# Minibinder variants against an Advenella Xcc1710-like domain-containing protein

Target sequence: MQLQKVERSALNTVTRYGDSHIDVNDVRYENAICFKPEGPITTWPVRKVSDITTQLLELAAGVTARPSSALDFLDDNAPSSYDNAPDILLIGTGAKQVFISPQILAPLLKARIGIECMDSQAAARTYNVLMSEGRNVAVALMLNEDKGND

Starting binder: GDEEFRRFLRRRMREYDEFKRRARGLPEDLFFNALYQFSLYVYPYYEDGDPRYFDRFRDYLDRLQ

Co-folded model of the target and the binder:
């Protein structure tokens, strides 16, 4: 069906990545961004890896915390602590891969969200492939870290 | 290039899907530790290009079951 091919081409696709910009569907962003295959491109207020908090990872994953229920403790099949959780969150940490502290990752990992950190160019390439294969993926891409005393 | 990268990602995603299936019944703390270990094995593969890292992760999963 020709219409299905057109629908796929409308997904958020990283079309360029450079030192000072990320282009999604040929729209230029000069700041860190996060997004899913469908939906808006969101500003991700991260300039260096040490800025990353669990809350910023939740923003990148496009999730909202769900209030826990007393019955969740008794139900092995209880819903995740998050609504709208992706299967995997890709984090591009700029020019080089930088690990994020496991304490920061833990709430998302416990909610069964896979998290993979890599340099941003690799993350963009990985995202484009996983998105094109229909995976439930979210991505956050940093540019190179600012020099500042941050 | 692109074919090899796609084949690599498909293998990685198969291992991830298998992990999630096999770990479904694990308590959250064990699931967290296992998923964190998975992320550690993937990083060396990006550096070395050695697919045997997936075999080491599979061995880890077997010890959890």
């Amino acid at each position: 069906m020709q219409l299905q091919k057109v629908e796929r081409s409308a997904l958020n696709t990283v079309t360029r990545y450079g030192d000072s910009h990320i282009d999604v569907n040929d729209v230029r962003y000069e700041n860190a961004i996060c997004f899913k295959p469908e939906g808006p491109i969101t500003t991700w207020p991260v300039r260096k890896v040490s800025d990353i908090t669990t809350q910023l990872l939740e923003l990148a994953a496009g999730v909202t915390a769900r209030p826990s229920s007393a019955l969740d403790f008794l139900d092995d099949n209880a819903p995740s602590s998050y609504d709208n959780a992706p299967d995997i969150l890709l984090i591009g940490t700029g020019a080089k891969q930088v690990f994020i502290s496991p304490q920061i990752l833990a709430p998302l990992l416990k909610a069964r969200i896979g998290i993979e950190c890599m340099d941003s160019q690799a993350a963009a390439r990985t995202y484009n492939v996983l998105m094109s294969e229909g995976r439930n993926v979210a991505v956050a891409l940093m540019l190179n870290e600012d020099k500042g005393n941050d | 290039g692109d074919e090899e990268f796609r084949r690599f990602l498909r293998r990685r995603m198969r291992e991830y899907d298998e992990f999630k299936r096999r770990a479904r019944g694990l308590p959250e703390d064990l699931f967290f530790n296992a998923l964190y270990q998975f992320s550690l094995y993937v990083y060396p593969y990006y550096e070395d290009g050695d697919p045997r890292y997936f075999d080491r992760f599979r061995d880890y999963l077997d010890r959890l079951q």

All structures and binding outcomes here are computational estimates, and none has been measured.

## F32→H/L35→I

If you try F32→H/L35→I in the starting binder, what outcome do you anticipate?

Prediction: A decline in binding. In the binder's second helix, F32 rests on target A106, L109 and K110, and L35 on target L109, R112 and G114. The variant cannot be placed reliably, but polar histidine and β-branched isoleucine may together fit this largely nonpolar patch poorly. The starting binder remains the template, meaning the best design so far.

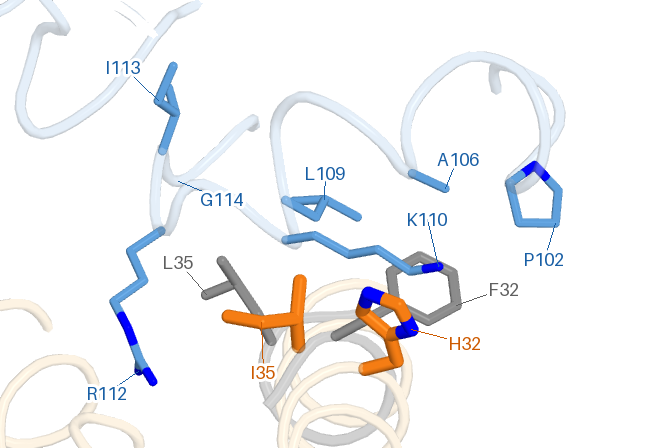
F32→H/L35→I near target L109, K110 and R112, with old side chains gray, new ones orange and target residues blue. Here and below, any dashes link polar atoms that lie close in one sampled model; the text follows the consensus of the predictions, so the two can differ.

## R12→N/Y43→L

What does R12→N/Y43→L do to target engagement?

Prediction: Probably weaker engagement. Binder R12 forms a salt bridge with target E116, while binder Y43 leans on target Q97. Asparagine lacks the charge and leucine the reach, but with no dependable pose, neither can be singled out.

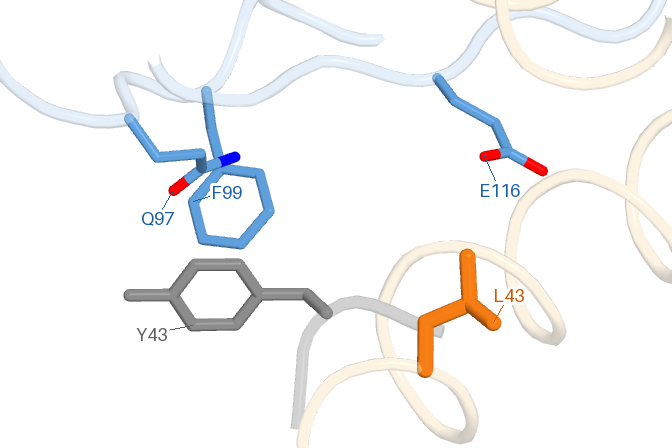
Y43→L beside target Q97, F99 and E116.

## D17→H/Y46→D

Does D17→H/Y46→D undermine what the template does well?

Prediction: Yes, it undermines binding. Binder D17 pairs with target R135, and binder Y46 covers target M118. The new contacts are uncertain, though removing one acid from beside an arginine and putting another beside a methionine could both be costly.

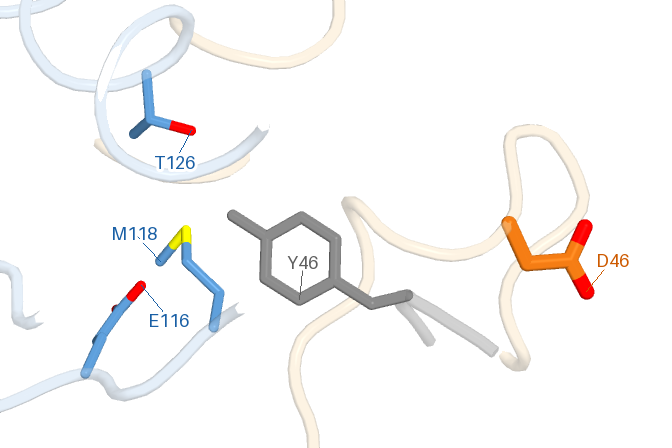
Y46→D with target E116, M118 and T126.

## L9→V/M13→E

What, if anything, do you expect L9→V/M13→E to do to binding strength?

Prediction: Probably nothing. In the binder's first helix, V9 keeps target V129 and trades T126 for L130. Binder E13 retains methionine's contact with target L130 and turns its contact with R135 into a salt bridge. Elsewhere, binder D17 no longer sits near the like charge of target D87, and binder D29 loses its bridge to target K110. Gains and losses may cancel, and the template stays.

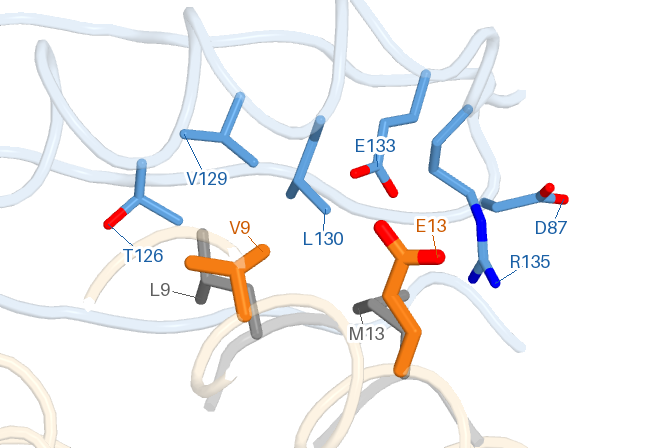
L9→V/M13→E among target T126, V129, L130 and R135.

## D17→T/F31→M

Should D17→T/F31→M bind worse than the template?

Prediction: Yes, worse. Threonine cannot reproduce the salt bridge from binder D17 to target R135, and methionine lacks the flat ring that binder F31 lays against target R112. Either might matter, as the variant yields no trustworthy arrangement to inspect.

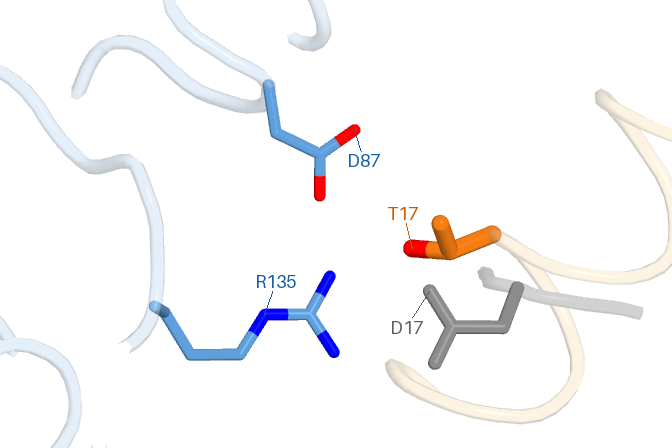
D17→T near target D87 and R135.

## F32→V

Is the F32→V variant a stronger binder than the template, or a weaker one?

Prediction: A stronger binder. Valine keeps the contacts with target L109 and K110 but gives up A106, and the bridge from binder D29 to target K110 disappears. These losses do not explain the gain, though a compact nonpolar side chain may seat more easily here. This variant becomes the template.

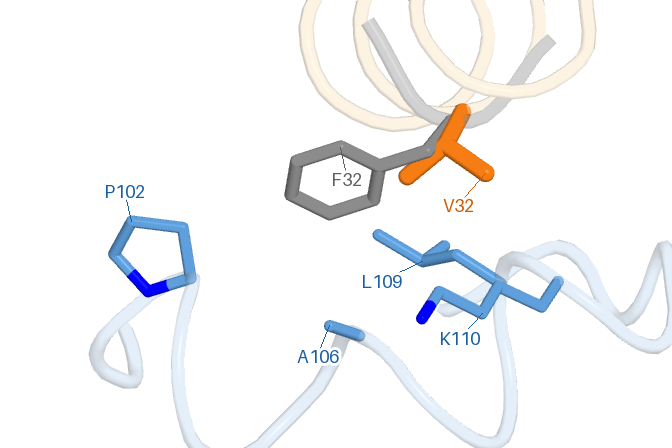
F32→V beside target A106, L109 and K110.

## L9→V/R12→A

What outcome do you anticipate from L9→V/R12→A?

Prediction: An improvement in binding. Binder V9 touches target L130 as well as leucine's partners, T126 and V129. Binder A12 gives up the salt bridge to target E116, and binder M13 loses touch with target R135. That bridge appears dispensable, but the credit cannot be divided between the mutations. Both enter the template.

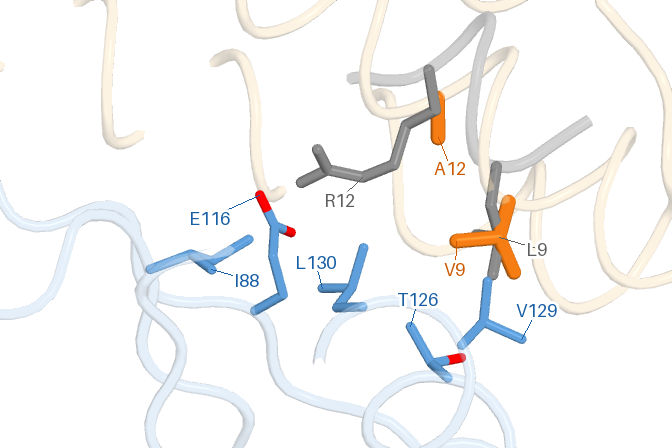
L9→V/R12→A with target E116, T126, V129 and L130.

## D17→S

What is the consequence of D17→S for target engagement?

Prediction: Probably much weaker engagement. Binder D17 bridges to target R135 despite lying near the acidic target D87, whereas serine makes no lasting contact. Binder K20 also loses target D87, and binder L35 loses target R112, although binder M13 regains target R135. The aspartate seems to anchor a charge network worth more than the nearby repulsion costs.

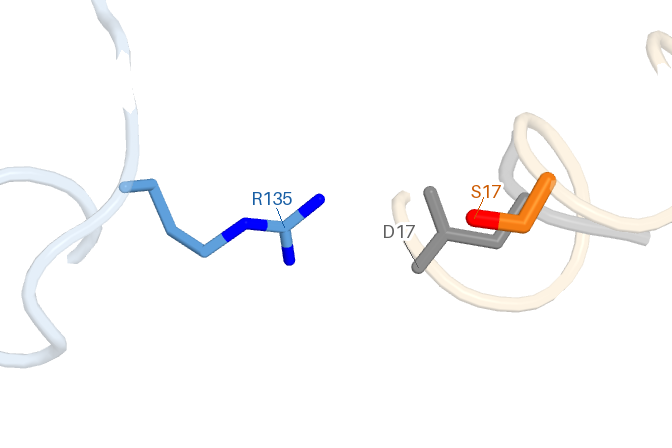
D17→S beside target R135.

## K20→L/Y36→N

Does K20→L/Y36→N undermine the template's hold on the target?

Prediction: Yes, severely. Leucine forfeits the salt bridge from binder K20 to target D87. Binder Y36 spans target P102 and L105, while asparagine reaches only P102. Binder L35 also slips off target R112. Losing a charge pair and nonpolar cover together plausibly explains the large drop.

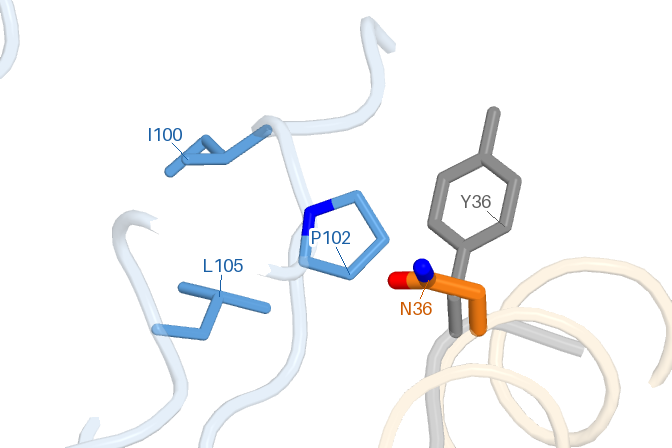
Y36→N near target I100, P102 and L105.

## F38→R/Y46→N

What do you expect F38→R/Y46→N to do to binding?

Prediction: Probably weaken it. Binder F38 only grazes target E116, and arginine makes a salt bridge there. However, binder N46 loses tyrosine's contact with target M118, and binder Y43 leaves target F99. The new charge pair apparently fails to repay the lost aromatic packing.

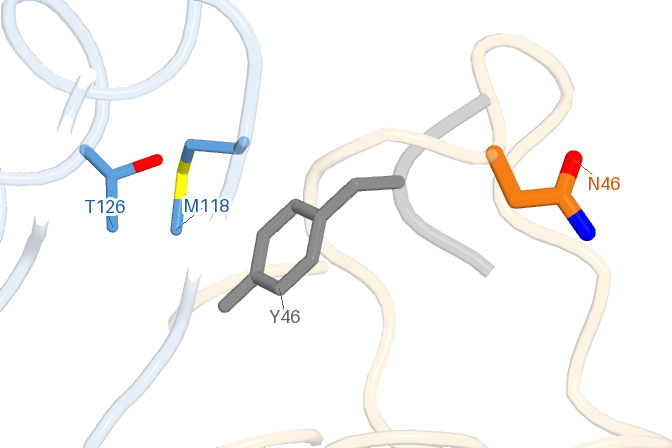
Y46→N with target M118 and T126.

## F31→W/R58→F

Should F31→W/R58→F bind the target less well than the template?

Prediction: No, it should bind better. Binder W31 lies against target R112 as phenylalanine does, perhaps offering the arginine a broader aromatic face. Position 58, in the binder's third helix, has no stable target contact before or after, though an indirect effect remains possible. Both mutations join the template.

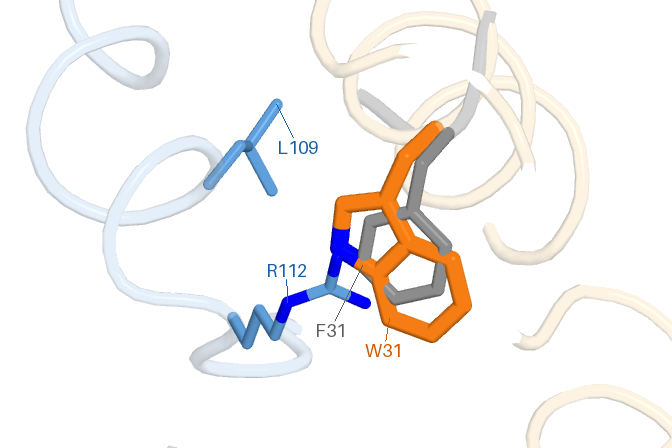
F31→W beside target L109 and R112.

## L40→W

Which better describes L40→W: stronger than the template, or weaker?

Prediction: A weaker binder. Both leucine and tryptophan meet target F99, but binder L35 loses target G114 in the variant. The bulkier ring may nudge the helix out of position without finding a new partner.

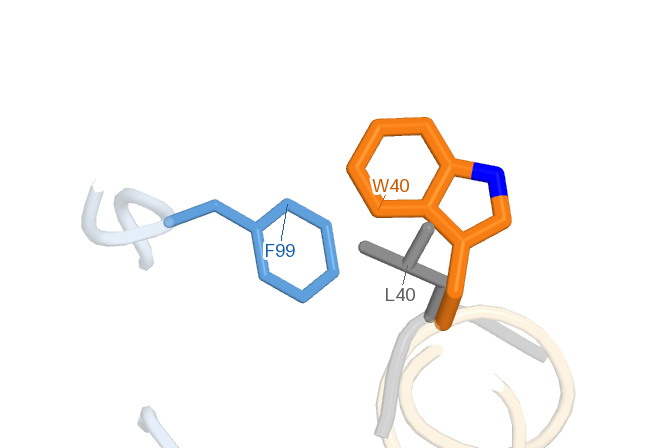
L40→W next to target F99.

## K20→L/Y36→N with W31 and F58

If you try K20→L/Y36→N on the current template, what do you anticipate?

Prediction: A steep decline in binding. Binder L20 again drops the bridge to target D87, and binder N36 merely brushes target P102, L105 and L109, where tyrosine rests on the first two. Binder L35 loses target R112 and G114. A new contact between binder Y16 and target I88 seems insufficient compensation.

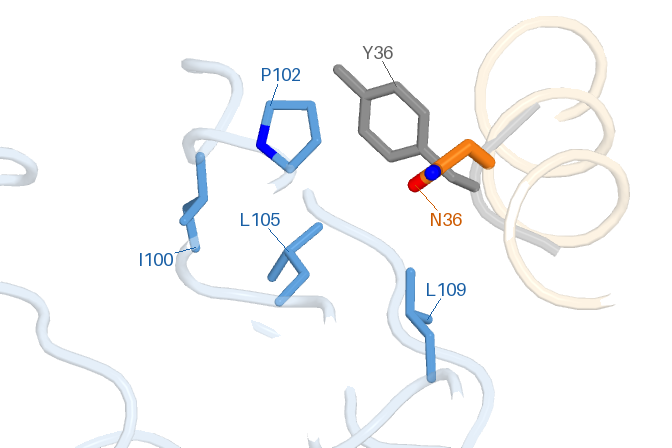
Y36→N among target P102, L105 and L109.

## V9→M/S39→M

How does V9→M/S39→M affect target engagement?

Prediction: Probably weaker engagement. Binder M9 keeps target T126 but loses V129 and L130. Binder S39 hydrogen-bonds to target E116 and the I115 backbone, whereas methionine simply presses against those residues and L105. Although binder Y16 gains target I88, the longer side chains may fit less precisely and leave polar groups unsatisfied.

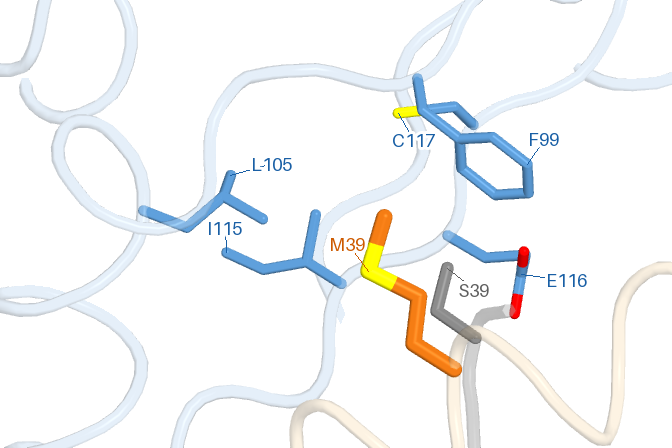
S39→M with target L105, I115 and E116.

## Y36→R

Does Y36→R undercut the template's binding?

Prediction: Yes, it does. Arginine keeps target P102 but exchanges L105 for L109. Binder L26 gains a backbone hydrogen bond to target R112, while binder L35 loses target G114. This proline and leucine patch probably suits a ring better than a flexible, charged chain.

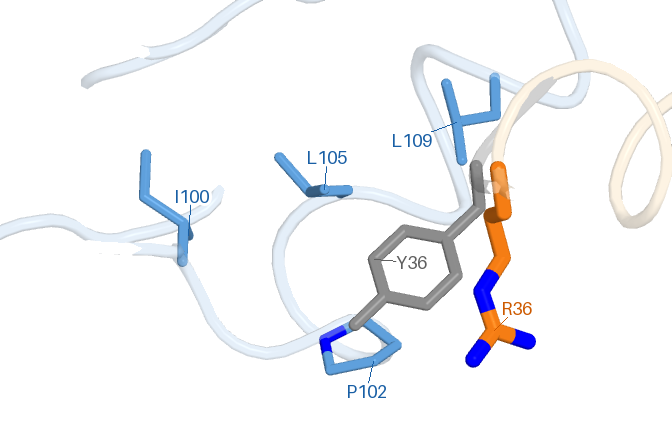
Y36→R near target P102, L105 and L109.

## M13→Q

What, if anything, does M13→Q do to binding?

Prediction: It probably weakens it. Binder M13 touches target I88 and L130, while glutamine keeps only L130, suggesting that a neutral amide suits this site less well. Glutamate's earlier tolerance, alongside L9→V, may reflect its compensating bridge to target R135.

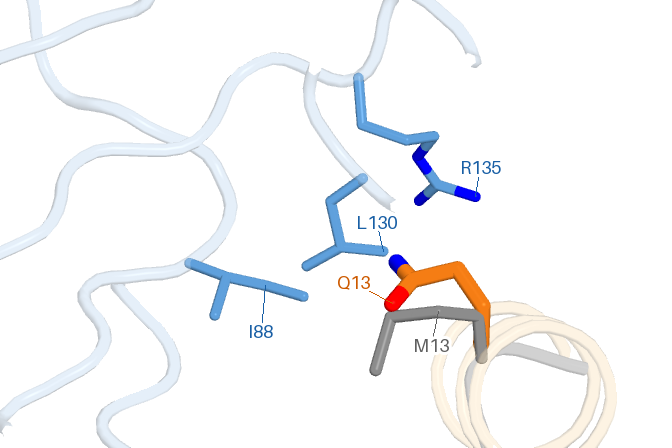
M13→Q among target I88, L130 and R135.

## The best design: L9→V/R12→A/F31→W/F32→V/R58→F

The last template is predicted to bind far better than the starting binder.

Final sequence: GDEEFRRFVRRAMREYDEFKRRARGLPEDLWVNALYQFSLYVYPYYEDGDPRYFDRFFDYLDRLQ

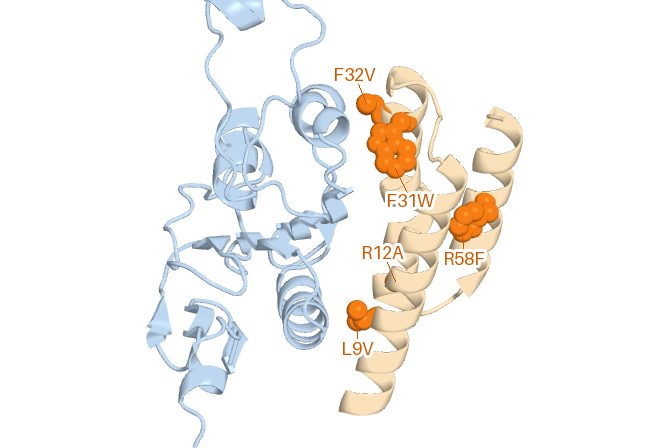
The final complex, with the target pale blue, the binder pale orange and side chains that differ from the start as orange spheres.

The predictions favor an interface carried by two binder helices. On the first, they favor compact V9 against target T126, V129 and L130, and nonpolar M13 against target I88 and L130. Acidic D17 and basic K20 on the binder complement target R135 and D87, while binder position 12 can be small.

On the second helix, they favor an aromatic ring at 31 against target R112, a small hydrophobe at 32, and leucines at 35 and 40. Tyrosines at 36, 43 and 46 cover target P102 and L105, Q97 and F99, and M118, respectively, and binder S39 supplies hydrogen bonds. Single mutations support the preferences at 13, 17, 32, 36 and 40, while the others rest on paired changes.

The predictions argue against removing the acid at 17, putting glutamine at 13, replacing the ring at 36 with an amide or a charge, adding bulk at 40, or trading aromatic packing for a salt bridge to target E116.